The target was the endoribonuclease YbeY from Bacteria candidate phyla.

Target sequence: MVAVNNLSGLTVDKALIKKIAEVVLKSEKKISQDISIVLVDANKMKDLNQRYRRKNRLTDVLTFPELDIVVCPQAVKNNAKAAKATFKAELARVVIHGILHFLDYDHEAGEKEAEKMRAKEDRYFRNIVFNNK

Starting minibinder sequence: DHEDLRSWAKIMARKIAELAGLDPETIAELEALDFDPSSPDFARSIEILKKFFEKYPEKLRPVQGKIELLLAALERAAAEQ

Modelled complex:
């Protein structure tokens, strides 16, 4: 089960996030996984990033067994602007990335599979955001 | 909505207890709490959860991030009632 909670103070489409995560989990044959996705504000994300990665800066997503998946919508907006992408498209990319890395982190850290991971991310992104409109 | 929060809170509480390595009886006590914001017992359930998390400070240290997020969500929902 994928559960989404928005503590960020920004309006975000939680149903879209849940749907994207469920599509990825189903395709990866991990549909029985219970996963939390929490949206947090920039201050909370900086705090978590310092505590978990020891980096005193904002990031868009954190994935750890101790957190599951935490997303900062403000950081996603900033990154979307920098990439000249829509917020919706960048959010989808972040959710796909977060799910795939959580599954890899939960079962096995396969850094040699980085190219395959990126190819999976790109495939999901194309199929979910651009092909299913 | 209340169903989404209830479902999410149960997942979070169970994962916190499992990651902390708490015994099955303790996990079952935690899973018995009702996180329905419309329940008259909601505030009591939050208070029981807080006291529960105070019992195991060393075991719960690695999962403080989950605890903070869980409590923040529940307390926000309680304040909205």
């Amino acid at each position: 089960m994928v559960a989404v909670n928005n503590l960020s103070g920004l309006t975000v489409d939680k149903a879209l996030i849940k749907k994207i995560a469920e599509v990825v989990l189903k395709s990866e044959k991990k549909i029985s996984q219970d996963i939390s996705i929490v949206l947090v504000d920039a201050n909370k994300m900086k705090d978590l990033n310092q505590r978990y990665r020891r980096k005193n800066r904002l990031t868009d997503v954190l994935t750890f067994p101790e957190l599951d998946i935490v997303v900062c919508p403000q950081a996603v907006k900033n990154n979307a602007k920098a990439a000249k992408a829509t917020f919706k498209a960048e959010l989808a990319r972040v959710v796909i990335h977060g799910i795939l890395h959580f599954l890899d982190y939960d079962h096995e850290a396969g850094e040699k599979e980085a190219e395959k991971m990126r190819a999976k991310e790109d495939r999901y992104f194309r199929n979910i955001v651009f092909n299913n409109k | 909505d209340h169903e989404d929060l209830r479902s999410w809170a149960k997942i979070m509480a169970r994962k916190i207890a499992e990651l902390a390595g708490l015994d099955p009886e303790t996990i079952a006590e935690l899973e018995a709490l009702d996180f329905d914001p419309s329940s008259p017992d909601f505030a009591r359930s939050i208070e029981i959860l807080k006291k529960f998390f105070e019992k195991y400070p060393e075991k719960l240290r690695p999962v403080q991030g989950k605890i903070e997020l869980l409590l923040a969500a529940l307390e926000r929902a309680a304040a909205e009632q």

All structures and binding outcomes described here were computed, and no affinity measurement stands behind them.

For the A73G mutant, binding was expected to be stronger than that of the starting design. A73, in binder helix 5, had rested against target L7, whereas glycine only grazed target N5 and L7. No substantial contact was gained, so removing the methyl group may have let the helix sit more comfortably beside this loop. The mutant became the incumbent.

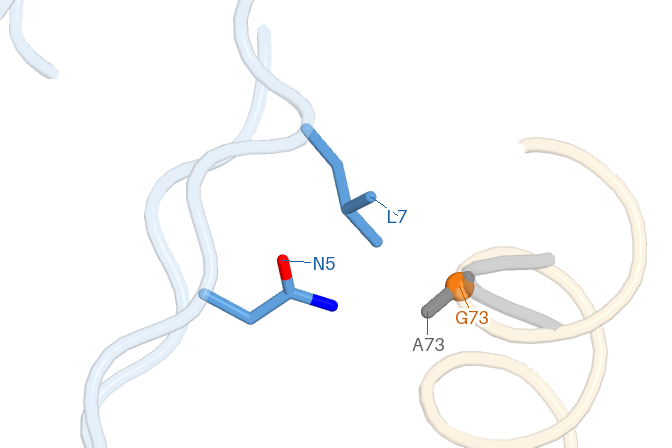
Binder mutation A73G near target N5 and L7, with the old side chain in gray, the new one in orange and target residues in blue. Here and below, any dashes link polar atoms that lie close in one sampled model; the discussion ignores those that don't recur across predictions.

G65L/K66R in binder helix 5 was predicted to weaken binding. L65 reached target L48, R51 and Y52, where glycine had made little contact, and R66 kept the salt bridge to target D68. Elsewhere, binder K15 lost its salt bridge to target D68, and binder E68 lost its own to target K44. The added bulk may have shifted the binder, although neither mutation was isolated. The pair was dropped.

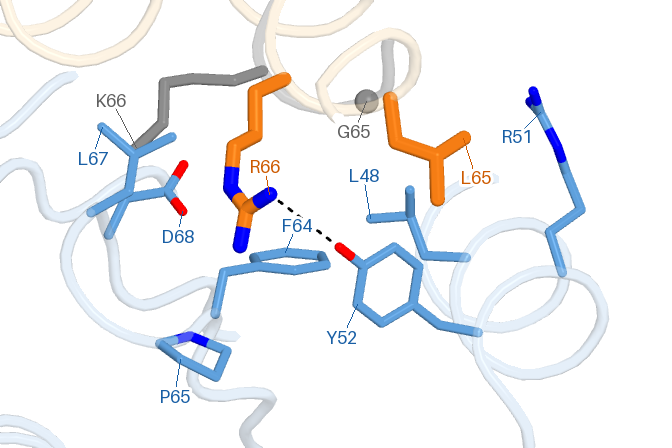
Binder mutations G65L/K66R with target L48, R51, Y52, F64, L67 and D68.

Following R14E/V63I, the binder was predicted to hold the target far less tightly than the incumbent. R14, in helix 1, had formed a salt bridge with target D34, and glutamate replaced this with a close approach of negative charges. Binder loop residue 63 touched target E66 as either valine or isoleucine. Repulsion was therefore the likelier cause, and neither mutation was kept.

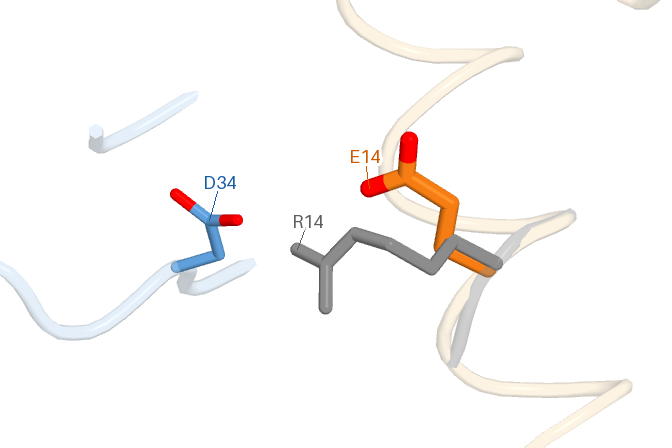
Binder mutation R14E beside target D34.

For K15R/L19I, both in helix 1, binding was expected to be on par with the incumbent's. R15 preserved the salt bridge to target D68 but lost lysine's hydrogen bond to the backbone of target D34, while residue 19 moved from target P65 to E66. Target S36 exchanged a hydrogen bond with binder W8 for one with binder K66. These trades apparently balanced, and the incumbent stayed.

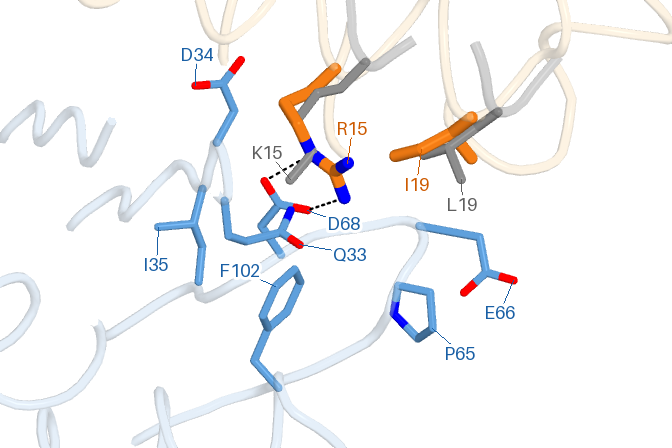
Binder mutations K15R/L19I with target D34, P65, E66, D68 and neighboring residues.

A72G/G73D in the binder was predicted to weaken binding greatly. Both helix 5 positions had lightly touched target L7, but the mutant could not be placed reliably on the target, so its contacts were unknown. Glycine may have destabilized the helix, or aspartate may have fitted poorly beside a hydrophobic residue. The mutant was discarded.

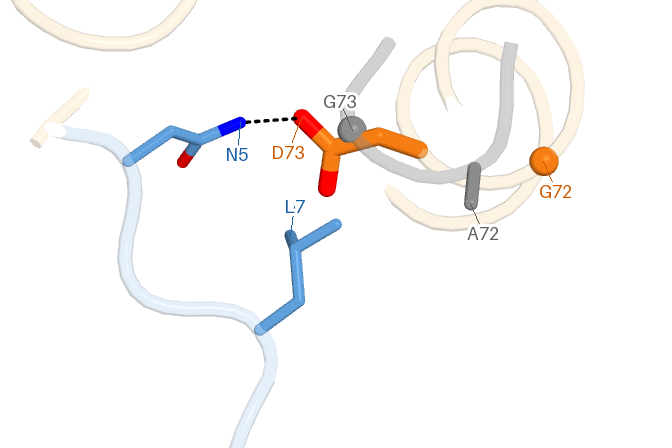
Binder mutations A72G/G73D near target N5 and L7.

Following K66H/A72E, the binder was predicted to grip the target more tightly. K66 had lain along target E66 and L67 and paired with D68. H66 instead nestled against target Y52, F64 and L67 and hydrogen-bonded to D68, suggesting that a small polar ring suited a site with both aromatic and acidic walls. E72 made only glancing contact with target K44, and binder K15 lost its salt bridge to target D68. Credit could not be divided between the mutations, and both entered the incumbent.

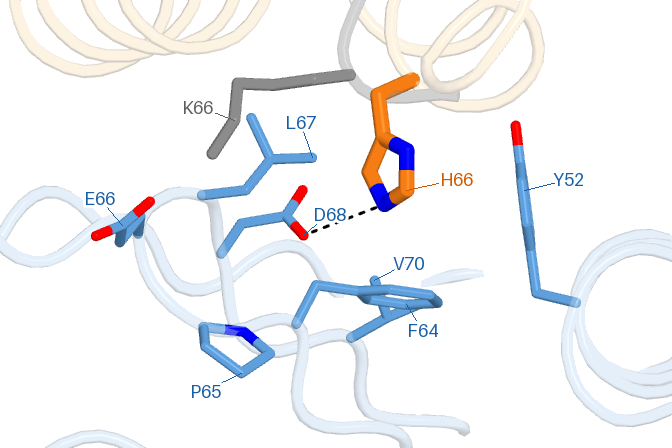
Binder mutation K66H among target Y52, F64, E66, L67 and D68.

For D4A/P62S, expected binding was about the same as the incumbent's. Alanine removed the salt bridges from the start of binder helix 1 to target K14 and K18. Loop residue 62 kept its hydrogen bond to target Y52, which used the binder's backbone. The lost ion pairs may have been worth little, or were offset by a restored one between binder E68 and target K44. The incumbent was unchanged.

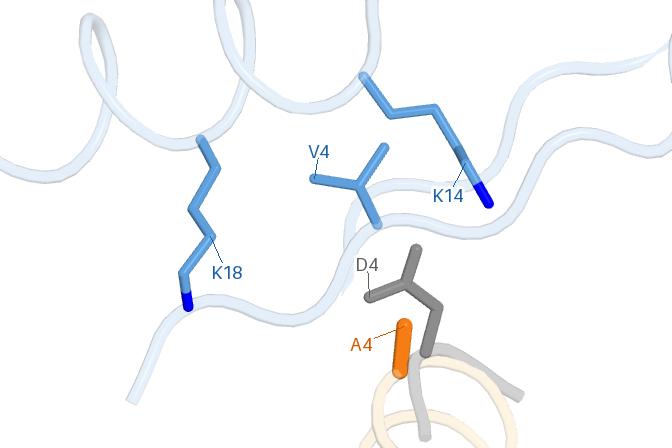
Binder mutation D4A with target V4, K14 and K18.

E68T/E72P in binder helix 5 was predicted to reduce affinity. T68 hydrogen-bonded to target K44 but gave up glutamate's salt bridge to target R51, and P72 had no persistent contact. Proline also lacks the amide hydrogen that a helix needs, so either the lost charge or a distorted helix could have been responsible. Neither mutation was retained.

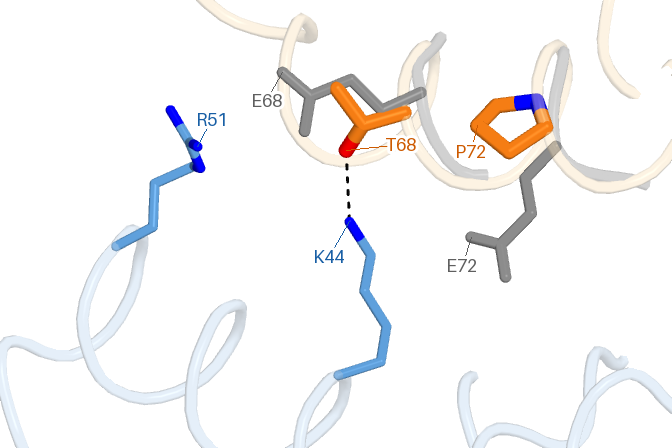
Binder mutations E68T/E72P near target K44 and R51.

Following D4E/E68K, the binder was predicted to bind less tightly. E4 lost the salt bridges to target K14 and K18 and hydrogen-bonded to the backbone of target V4 instead. K68 put a positive charge beside target R51, turning attraction into repulsion. Because D4A/P62S had tolerated the loss of the same salt bridges, the charge reversal was the more plausible cause. The pair was set aside.

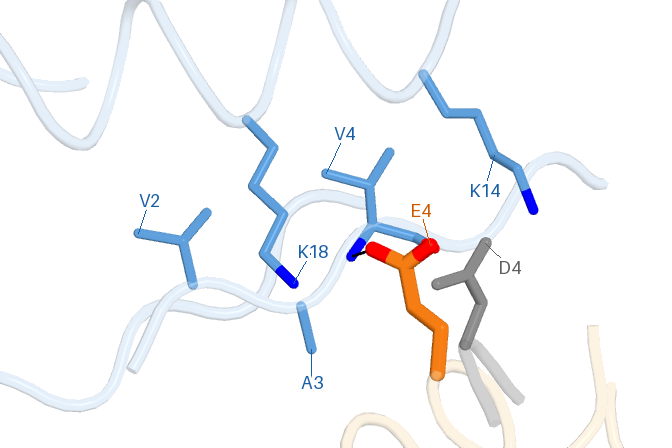
Binder mutation D4E with target V4, K14, K18 and nearby residues.

For R76L, binding was expected to match the incumbent's. R76, toward the end of binder helix 5, had leaned on target L7 and hydrogen-bonded to its backbone, whereas leucine made no lasting contact. This peripheral interaction thus appeared to contribute little. The incumbent kept its arginine.

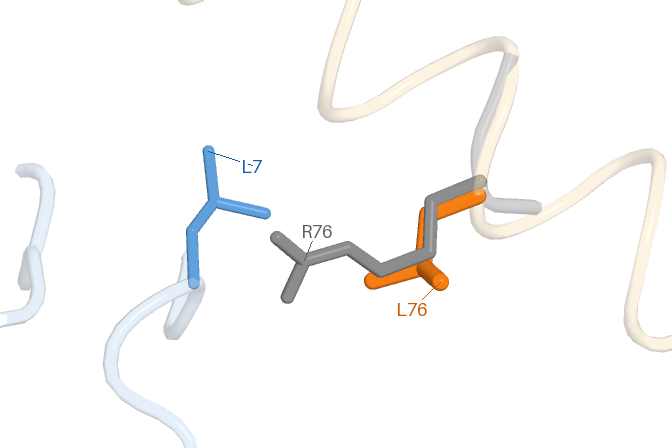
Binder mutation R76L beside target L7.

D4A/R14K in binder helix 1 was predicted to leave binding essentially as it was. A4 again lacked the salt bridges to target K14 and K18, and lysine at position 14 did not sustain the one to target D34. These ion pairs therefore seemed dispensable, which suggested that glutamate at 14 had been costly through repulsion more than through the missing bridge. The mutant was not adopted.

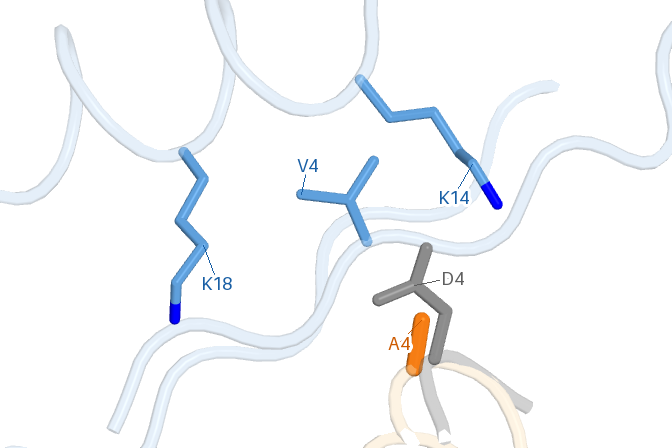
Binder mutation D4A near target V4, K14 and K18.

Following R14Y/H66I, the binder was predicted to bind much less tightly. Y14 made no stable contact with the target. I66 still touched target F64 and L67 but lost the contact with Y52 and the hydrogen bond to D68. Since the salt bridge from position 14 had already seemed expendable, position 66 was the likelier source of the loss. The pair was rejected.

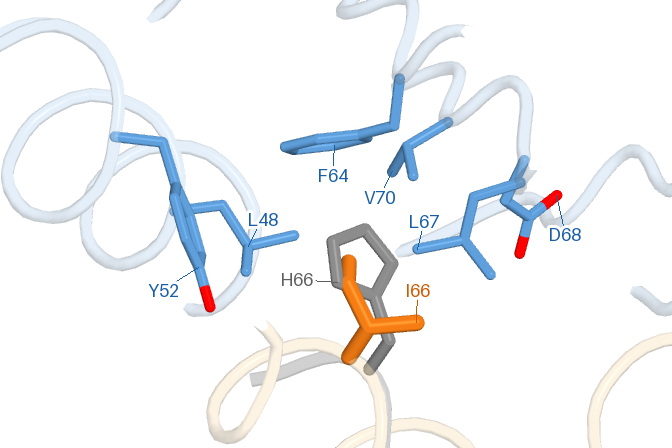
Binder mutation H66I among target Y52, F64, L67, D68 and their neighbors.

For V63D/R76H, expected binding was comparable to the incumbent's. Binder loop residue 63 only skimmed target Y52 and L67 as either valine or aspartate, and so was probably exposed enough to accept a charge. H76, like leucine before it, let go of target L7 at no evident cost. The incumbent remained in place.

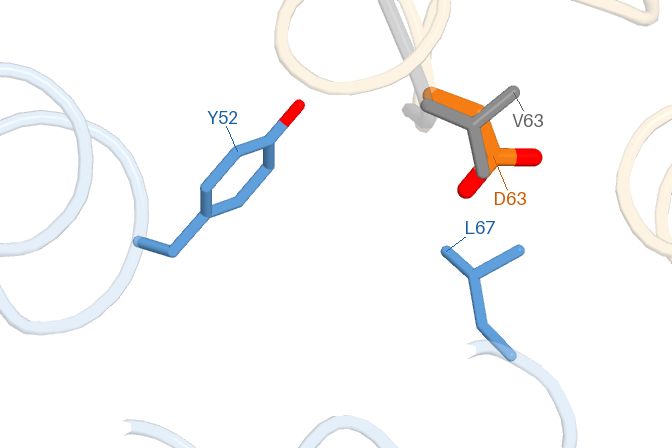
Binder mutation V63D near target Y52 and L67.

S7F/E68A in the binder was predicted to weaken binding sharply. F7, in helix 1, extended serine's contact with target M1 to A3 and D34, while A68 lost the salt bridge to target R51 and made no regular contact. Removal of the glutamate fitted the earlier losses at position 68, but the large ring may also have crowded the target's strands. Neither mutation was carried forward.

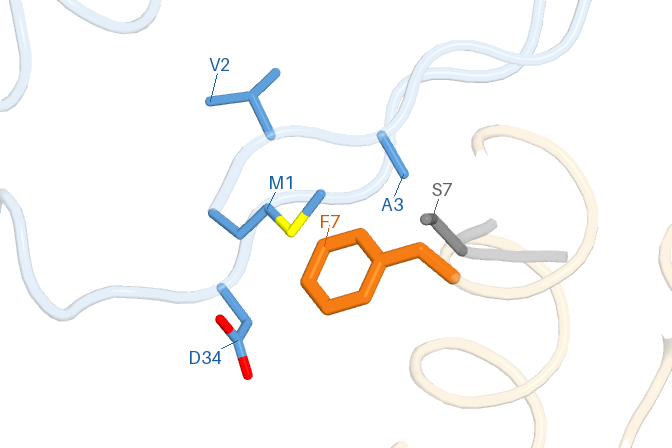
Binder mutation S7F against target M1, V2, A3 and D34.

Following G65Q/H66F, the binder was predicted to hold the target far more weakly. Q65 pressed against target L48, R51 and Y52, but glycine's backbone hydrogen bond to Y52 disappeared, as did the salt bridge from binder E68 to target R51. F66 retained histidine's neighbors yet could not hydrogen-bond to target D68. As with leucine, a side chain at 65 may have hindered close approach, though its effect was not separable. The mutant was dropped.

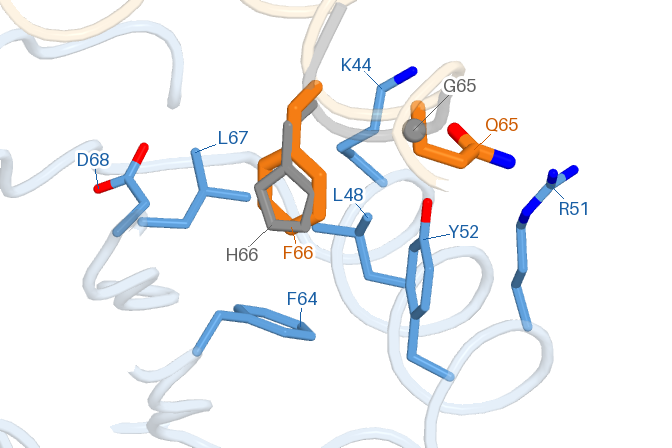
Binder mutations G65Q/H66F with target L48, R51, Y52, F64, L67 and D68.

For H66I alone, binding was expected to be far weaker than the incumbent's. Isoleucine again kept contact with target F64 and L67 while losing Y52 and the hydrogen bond to D68. This mutation was thus sufficient to account for a large loss in R14Y/H66I, and it suggested that hydrophobic contact could not replace a polar partner for the aspartate. Histidine was retained.

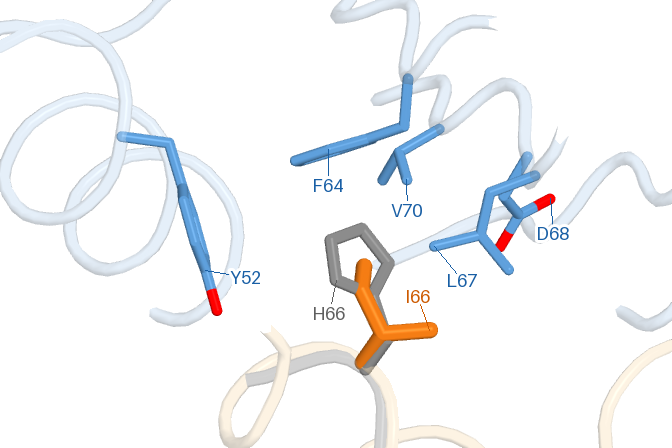
Binder mutation H66I with target Y52, F64, L67, D68 and V70.

W8L in binder helix 1 was predicted to weaken binding. Tryptophan had spanned target N5 and V38 and hydrogen-bonded to S36. Leucine settled against target M1, A3 and S36 without that bond, and a regained salt bridge from binder E68 to target K44 did not compensate. The broad indole ring and its NH group probably both suited this strand surface, and W8 stayed.

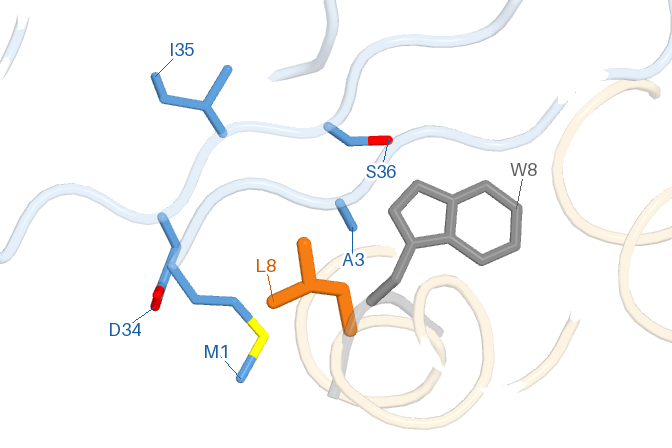
Binder mutation W8L with target M1, A3, D34, I35 and S36, the old binder overlaid on the new pose.

Following M12L/L69I, the binder was predicted to bind more tightly. In helix 1, L12 kept methionine's contact with target D68 but not those with S36 and L67, and binder I11 now reached target S36. In helix 5, I69 met target V38, K44 and L48, where leucine had met V40 and K44. Binder E68 also regained its salt bridge to target K44. Better hydrophobic fit was a plausible explanation, although neither mutation was tested alone. Both were kept.

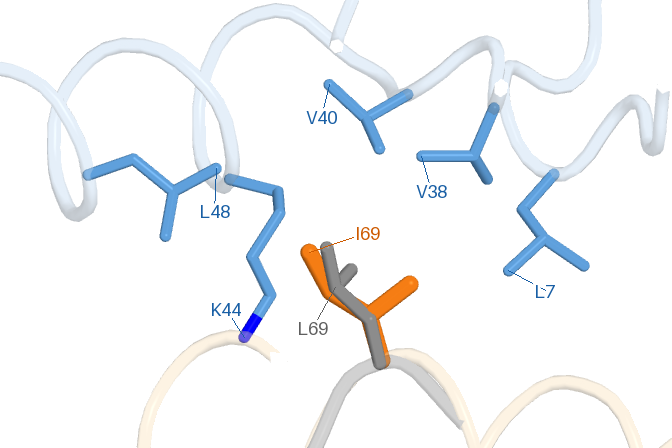
Binder mutation L69I among target L7, V38, V40, K44 and L48.

This mutant, carrying M12L/K66H/L69I/A72E/A73G relative to the start, was the best design overall. Its modelled interface was confident, and its predicted binding was far stronger than the starting design's.

Final sequence: DHEDLRSWAKILARKIAELAGLDPETIAELEALDFDPSSPDFARSIEILKKFFEKYPEKLRPVQGHIEILLEGLERAAAEQ

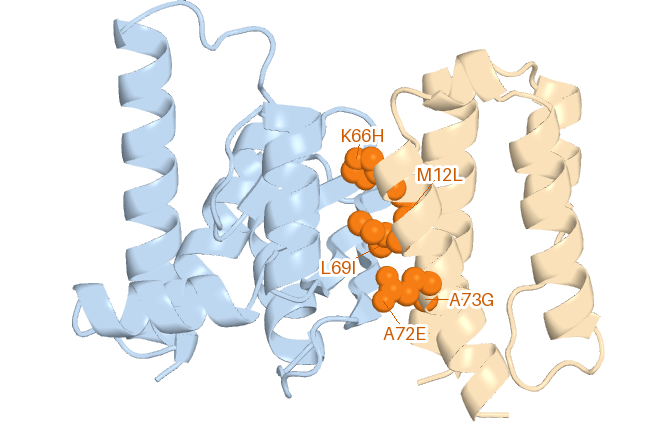
The whole final complex, with the target in pale blue, the binder in pale orange and side chains that differ from the start as orange spheres.

Taken together, the predictions favored an interface carried by binder helices 1 and 5. In helix 1, they favored tryptophan at 8, covering target N5 and V38 and hydrogen-bonding to S36, with aliphatic residues at 11 and 12 nearby. In helix 5, they favored histidine at 66, which joined ring contact with target Y52, F64 and L67 to a hydrogen bond with D68. Glycine at 73 was preferred beside target L7. On the evidence of paired mutations only, they also favored glycine at 65 against target Y52, glutamate at 68 facing target K44 and R51, and isoleucine at 69 against target V38 and L48.

Binder positions 4, 62, 63 and 76 tolerated substitution, and lysine was acceptable at 14. The predictions disfavored a purely hydrophobic residue at 66 and leucine at 8. With less certainty, they argued against like charges beside target D34 or R51, added bulk at 7 or 65, and glycine or proline at 72 or aspartate at 73.